A leucine on a β-strand, flanked by a helix bearing polar side chains, marks this site on an arsenate reductase from a Rhodospirillales bacterium. The binder is a nanobody, numbered sequentially along its chain. All structures and outcomes here are computed, and none is an experimental measurement.

Target: MIKIYGLKNCDTCRKAMKWLENEKIDYLFHDFRKNELSGDTIINWIEKVSSEQLLNRRGTTWRNLSENEKGLVVSDRIVDLLIKYPSLIKRPVFIFEKNILVGFKEDTQNILKNFRRIV

Starting nanobody: QVQLVETGGGLVQPGGSLRLSCTASGFTLGNQINTWYRQAPGKQRELVAVILAVNGRTNYTDSVRGRFTISRDNTKNMVYLQMNSLKPEDTAVYYCNVFGLDSWGQGTQVTVSS

In silico complex, binder last:
């Protein structure tokens, strides 16, 4: 069972879920909103893939942060920032067998298809 | 800046073996999903082998299953591809990579011919 984290209204997340359905890969979707994403989960992701890989700097949320808020990304306070502004998290995030894949790109698809065949 | 270096390629007869090595400068290959890809002339680059970060599970494209083995040595920060029972259709430039990395090394040429 693959877990996919993201935002329900995100085009890339919708494309990823449609792709999973077309490939007949079972998945469970988790919304980034407060009730479905914990600080402990974010800490685990940062430890495995780094905050640099996880942080989304391309949206209006990042551009609208104050300089003080932007400064939090180089500290242990980054988790608080990502909980407050989930759109700062790159999405989708795939979890399978405790491995973490950030983003929906060709290498994501290659890996997910490849391990579907083993099972 | 991250650099990937592939070594171990060469000319070999059909049925022969080669062991490819992958090293990285600027980051640790362990704790990552490591891959080998290959590209034959005029073809698209294709996934050959994968090793997962957490549980070390491996998989292969069908044409190499049973002949190739991906492995890694975290103490040396190295990933390997052991290639046995080589066939002419395995002739390609082989590249290692890491999931999420957008850059590639120069690759190592493997040529299988009589």
């Amino acid at each position: 069972m693959i877990k996919i984290y993201g935002l329900k209204n995100c085009d890339t997340c919708r494309k990823a879920m449609k792709w999973l359905e077309n490939e007949k890969i079972d998945y469970l979707f988790h919304d980034f909103r407060k009730n479905e994403l914990s600080g402990d989960t974010i800490i685990n992701w940062i430890e495995k893939v780094s905050s640099e890989q996880l942080l989304n700097r391309r949206g209006t949320t990042w551009r609208n942060l104050s300089e003080n808020e932007k400064g939090l990304v180089v500290s242990d306070r980054i988790v608080d920032l990502l909980i407050k502004y989930p759109s700062l998290i790159k999405r989708p995030v795939f979890i399978f067998e405790k491995n973490i894949l950030v983003g929906f790109k060709e290498d994501t698809q290659n890996i997910l298809k490849n391990f579907r065949r083993i099972v | 800046q991250v650099q990937l270096v592939e070594t171990g390629g060469g000319l070999v007869q059909p049925g022969g073996s080669l062991r490819l090595s992958c090293t990285a400068s600027g980051f640790t290959l362990g704790n990552q999903i490591n891959t080998w890809y290959r590209q034959a002339p005029g073809k698209q680059r294709e996934l050959v082998a994968v090793i997962l970060a957490v549980n070390g599970r491996t998989n292969y494209t069908d044409s190499v299953r049973g002949r190739f083995t991906i492995s890694r040595d975290n103490t040396k920060n190295m990933v390997y591809l052991q290639m046995n029972s080589l066939k002419p259709e395995d002739t390609a430039v082989y590249y290692c990579n890491v999931f999420g990395l957008d850059s590639w090394g120069q690759g190592t040429q493997v040529t299988v011919s009589s």

That leucine is target L101, initially contacted by binder I33 and F99. The binder's CDR2 loop lies against target F96, N99 and F115.

## Variant 1

Substituting N to D at position 31, R to K at 57 and F to L at 99 comes out level with the starting design in the prediction. Binder K57 preserves the salt bridge to target E97, and D31 still only grazes target K48. In CDR3, the smaller L99 loses target T108 but keeps L101, D107 and I111. The starting design remains the current lead.

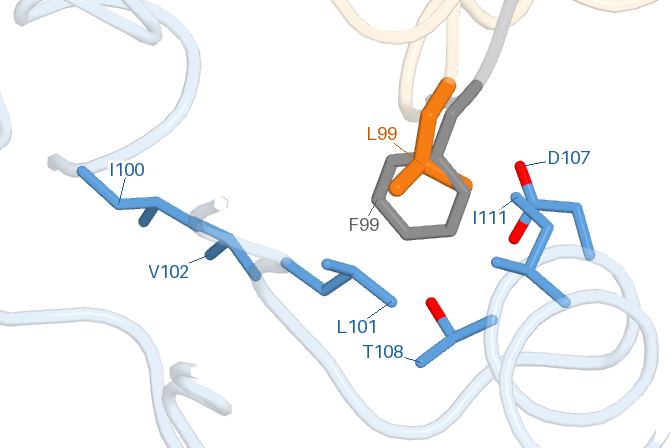
F to L at binder position 99 near target L101, D107 and I111, with the old side chain gray, the new one orange and target residues blue. Here and below, any dashes link polar atoms that lie close in one sampled model; the discussion ignores those that don't recur across predictions.

## Variant 2

With F to Y at position 99 and G to I at 100, the design comes out far ahead in the prediction. Tyrosine keeps the ring's packing and adds hydrogen bonds to target T108, K105 and the V102 backbone. Isoleucine trades glycine's backbone bond to target D107 for packing on V49, Q53 and V102. These gains apparently outweigh a lost salt bridge from binder D102 to target K105, and both substitutions enter the current lead.

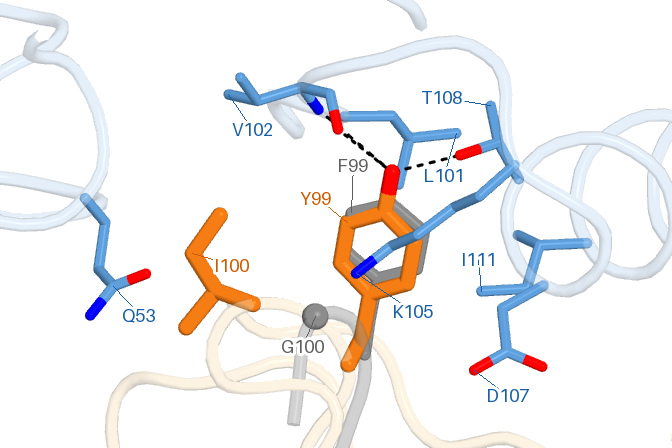
F to Y at 99 and G to I at 100, with target Q53, L101, V102 and T108.

## Variant 3

Changing V to L at position 50 and Y to W at 99 comes out far behind in the prediction. Binder W99 retains only target L101, losing all the tyrosine's hydrogen bonds. In CDR2, L50 shifts from target F115 to N114, and binder L52 loses target F96. Either larger side chain could be disturbing the fit.

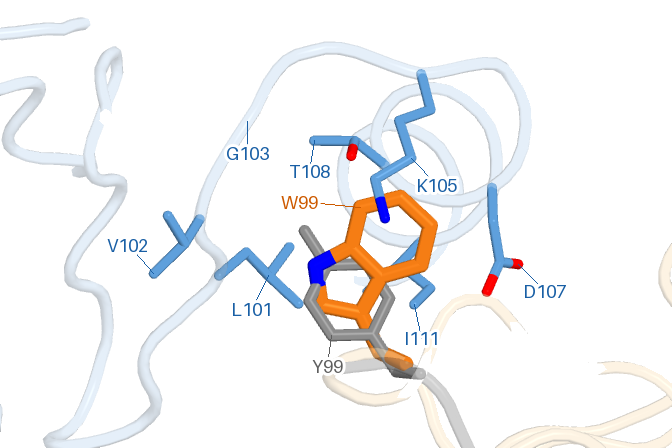
Y to W at 99, with target L101, K105 and T108.

## Variant 4

The prediction puts R to K at position 57 with Y to D at 99 behind the current lead. Binder K57 still pairs with target E97 but leaves F115. Aspartate keeps the hydrogen bonds and forms a salt bridge with target K105, yet sheds most of the ring's packing and sits near the negative D107. Polar contacts seem a poor replacement for that packing.

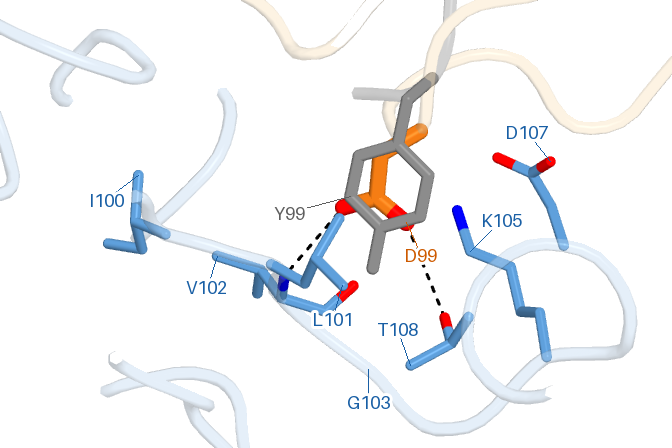
Y to D at 99, with target V102, K105, D107 and T108.

## Variant 5

Two conservative CDR3 substitutions, I to V at position 100 and L to I at 101, come out behind in the prediction. The shorter valine no longer reaches target V102, and binder I101 loses leucine's contact with target Q53. Reach and branching may matter even among similar hydrophobic residues.

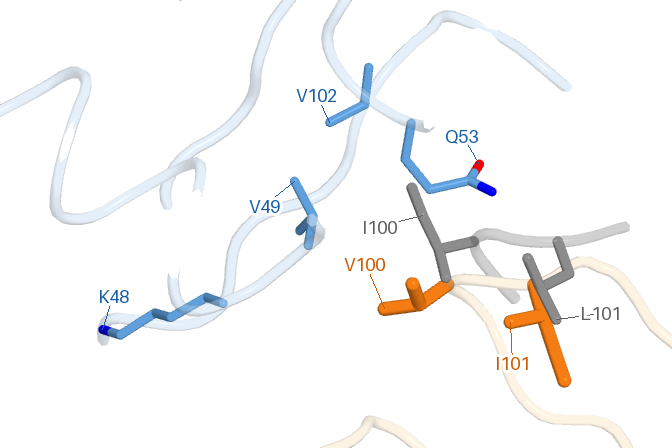
I to V at 100 and L to I at 101, with target V49, Q53 and V102.

## Variant 6

In CDR2, R to V at position 57 and N to T at 59 come out behind in the prediction. Threonine keeps the hydrogen bond to the target N114 backbone, and both new residues touch target I118. Valine cannot form the salt bridge to target E97, a plausible cost despite a new one between binder D62 and target R117.

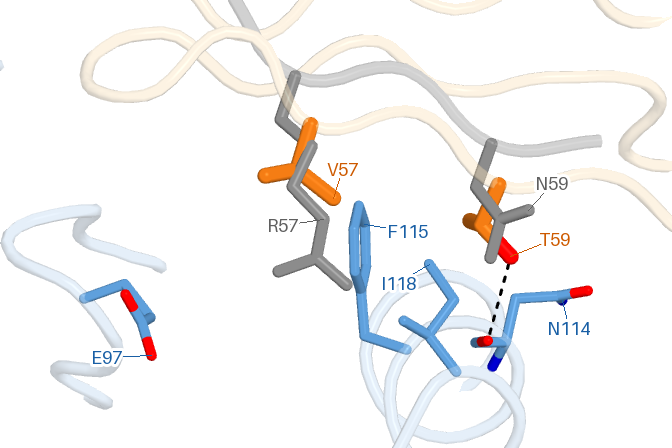
R to V at 57 and N to T at 59, with target E97, N114 and F115.

## Variant 7

Pairing G to S at position 30 with I to G at 100 leaves the design behind in the prediction. Binder position 30 has no stable contact either way. Glycine recovers its backbone bond to target D107 but gives up V49, Q53 and V102, so the missing isoleucine is the likelier cause.

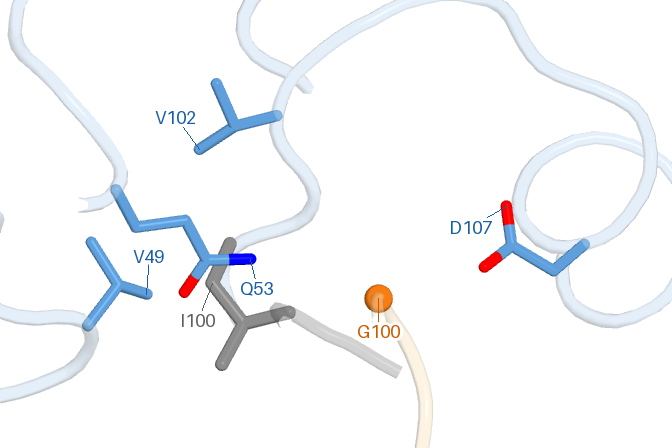
I to G at 100, with target V49, Q53, V102 and D107.

## Variant 8

With L to S at position 52 and N to M at 59, the variant comes out far behind in the prediction. The model cannot place it reliably, so its contacts are unknown. Serine is probably too small and polar to replace leucine against target F96 and F115, while methionine lacks asparagine's hydrogen-bonding amide beside target N114.

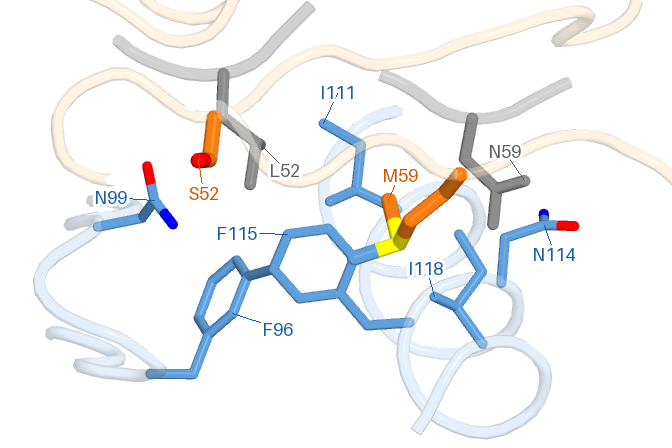
L to S at 52 and N to M at 59, with target F96, N114 and F115.

## Variant 9

Substituting R to P at position 57 and I to P at 100 comes out far behind in the prediction. The salt bridge to target E97 disappears, and binder P100 touches only target Q53. Framework Y37 also loses its bonds to target D107 and N110, suggesting that proline's rigid backbone shifts the wider interface.

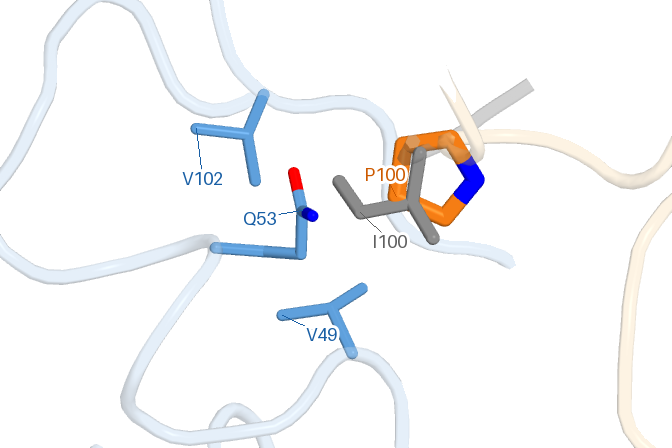
I to P at 100, with target V49, Q53 and V102.

## Variant 10

For I to L at position 33 with Y to T at 99, the prediction comes out behind. In CDR1, leucine packs against target F96, N99 and I111, where isoleucine made only light contacts. Threonine, however, keeps only target L101, and binder V54 loses target K98 and N99. These losses appear to dominate.

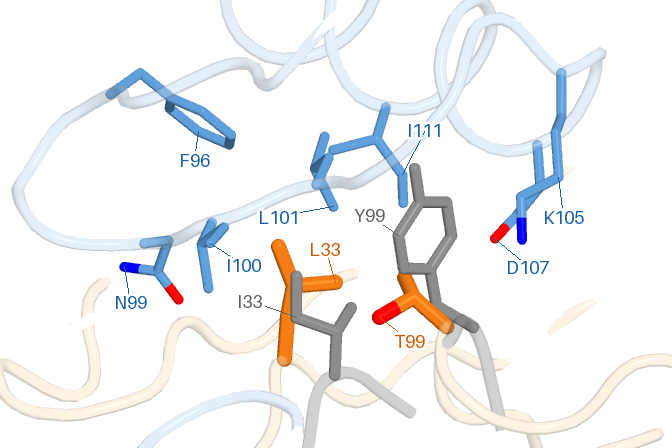
I to L at 33 and Y to T at 99, with target F96, N99, L101 and I111.

## Variant 11

Together, Q to Y at position 32, N to G at 55 and Y to W at 99 come out ahead in the prediction. Binder Y32 packs against target V49 and bonds to its backbone, while G55 gives up only faint contacts. W99 now lies against target V49, L101 and V102, taking over V49 and V102 from binder I100. The contrast with variant 3 suggests that tryptophan's fit depends on the accompanying substitutions. All three join the current lead.

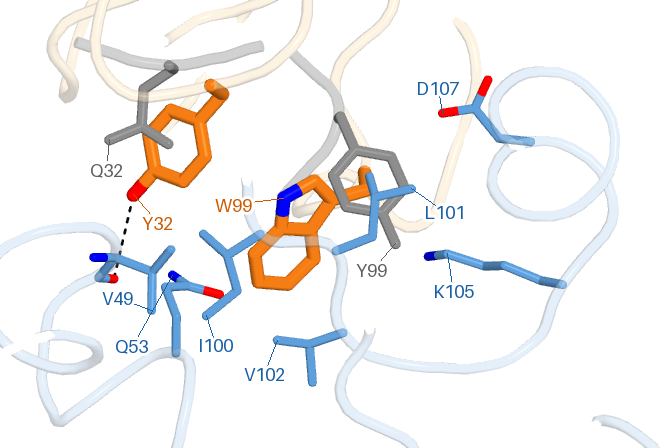
Q to Y at 32 and Y to W at 99, with target V49, L101 and V102.

## Variant 12

Changing L to H at position 52 and R to S at 57 comes out far behind in the prediction. No trustworthy binding geometry emerges. Histidine brings polarity to the leucine's place beside target F96 and F115, and serine removes the charge that paired with target E97. Either could be responsible.

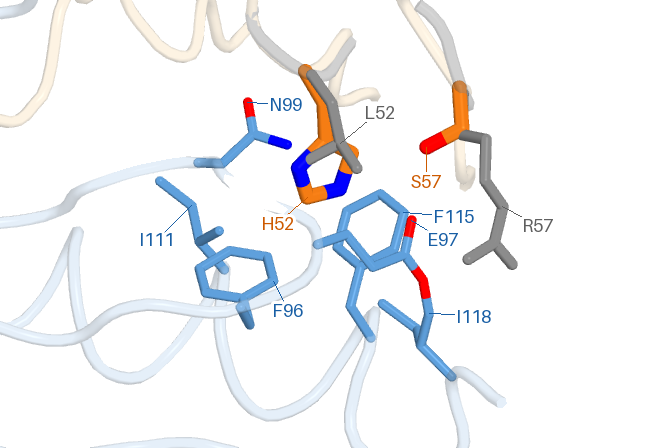
L to H at 52 and R to S at 57, laid onto the earlier design's pose near target F96, E97 and F115.

## Variant 13

The combination of N to D at position 59, N to V at 97 and L to M at 101 comes out far behind in the prediction. Each position loses a hydrogen bond, to target N114, D107 and K105 respectively. Unlike asparagine, neither aspartate nor valine has a side-chain donor, which could explain the first two losses.

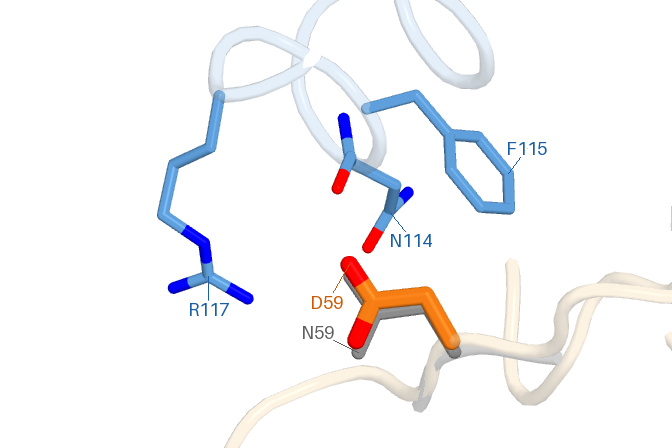
N to D at 59, with target N114, F115 and R117.

## Variant 14

With T to N at position 35 and L to H at 52, the prediction again comes out far behind. The variant's placement is uncertain. Binder T35 had packed against target I111, so its replacement may contribute, but every variant lacking binder L52 has fared this way, which points toward that leucine.

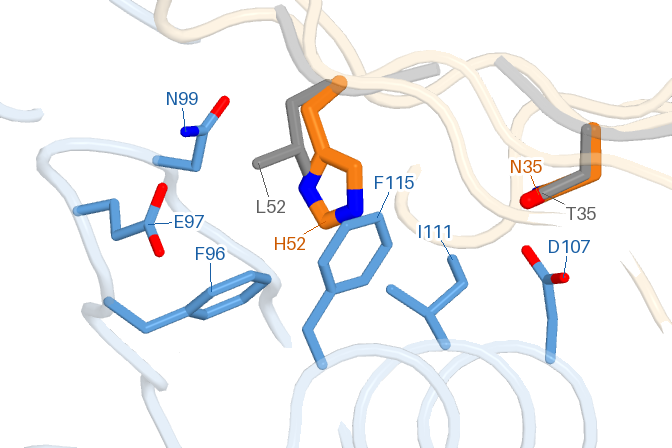
T to N at 35 and L to H at 52, laid onto the earlier design's pose near target F96, I111 and F115.

## Variant 15

Substituting I to L at position 33, A to H at 53 and W to L at 99 comes out far behind in the prediction. The model finds no dependable arrangement. Leucine at 33 or at 99 allowed one earlier, so the combination may be at fault, or histidine may crowd the spot where binder A53's backbone bonded to target N99.

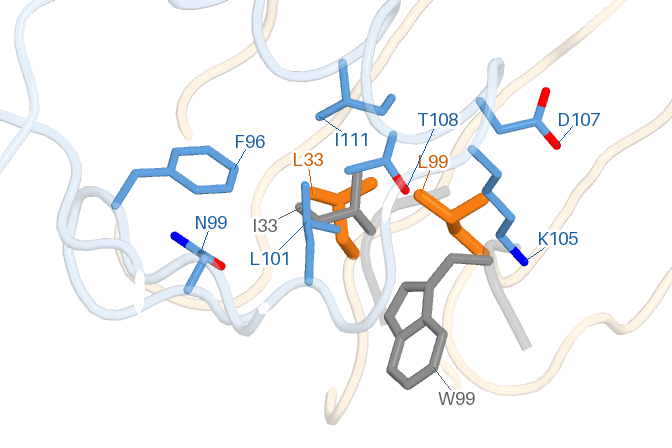
I to L at 33 and W to L at 99, with target F96, L101 and I111.

## Variant 16

Changing V to I at position 50 and L to M at 101 comes out ahead in the prediction. Isoleucine keeps target I111 and F115 and adds N114, whereas leucine here had lost F115. Extending valine while keeping its β-branch may suit this spot. Binder M101 preserves the backbone bond to target K105, and T35 gains a bond to target D107. Both substitutions are kept, though their shares cannot be separated.

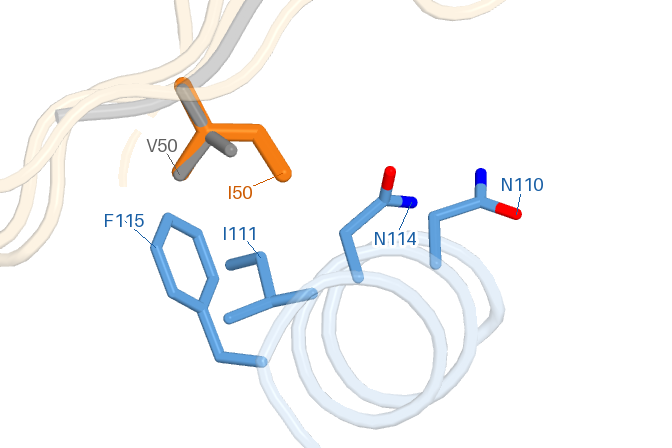
V to I at 50, with target I111, N114 and F115.

## What the target wants

Variant 16 is the best design overall, coming out far ahead of the start in the prediction.

Final nanobody: QVQLVETGGGLVQPGGSLRLSCTASGFTLGNYINTWYRQAPGKQRELVAIILAVGGRTNYTDSVRGRFTISRDNTKNMVYLQMNSLKPEDTAVYYCNVWIMDSWGQGTQVTVSS

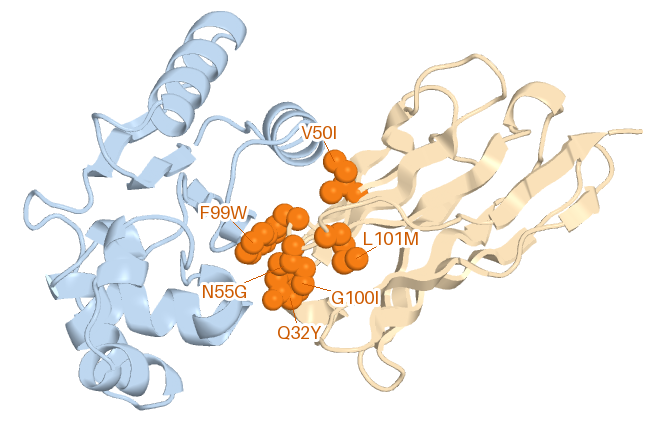
The final complex, with the target pale blue, the binder pale orange and side chains that differ from the start as orange spheres.

The predictions favor covering two hydrophobic areas. Target V49, L101 and V102 suit an aromatic at binder position 99, with tyrosine at 32 and isoleucine at 100 alongside, the latter against target Q53. Target F96, I111 and F115 suit aliphatic side chains: binder I33, I50 and especially L52.

Around these, the favored designs keep a positive charge at binder 57 for target E97, asparagine at 59 for target N114, and hydrogen-bond donors at 35, 37 and 97 for target D107. Although these substitutions were never tested singly, the predictions argue against polar residues at 52, small polar or acidic ones at 99, shrinking 100, and prolines at 57 and 100.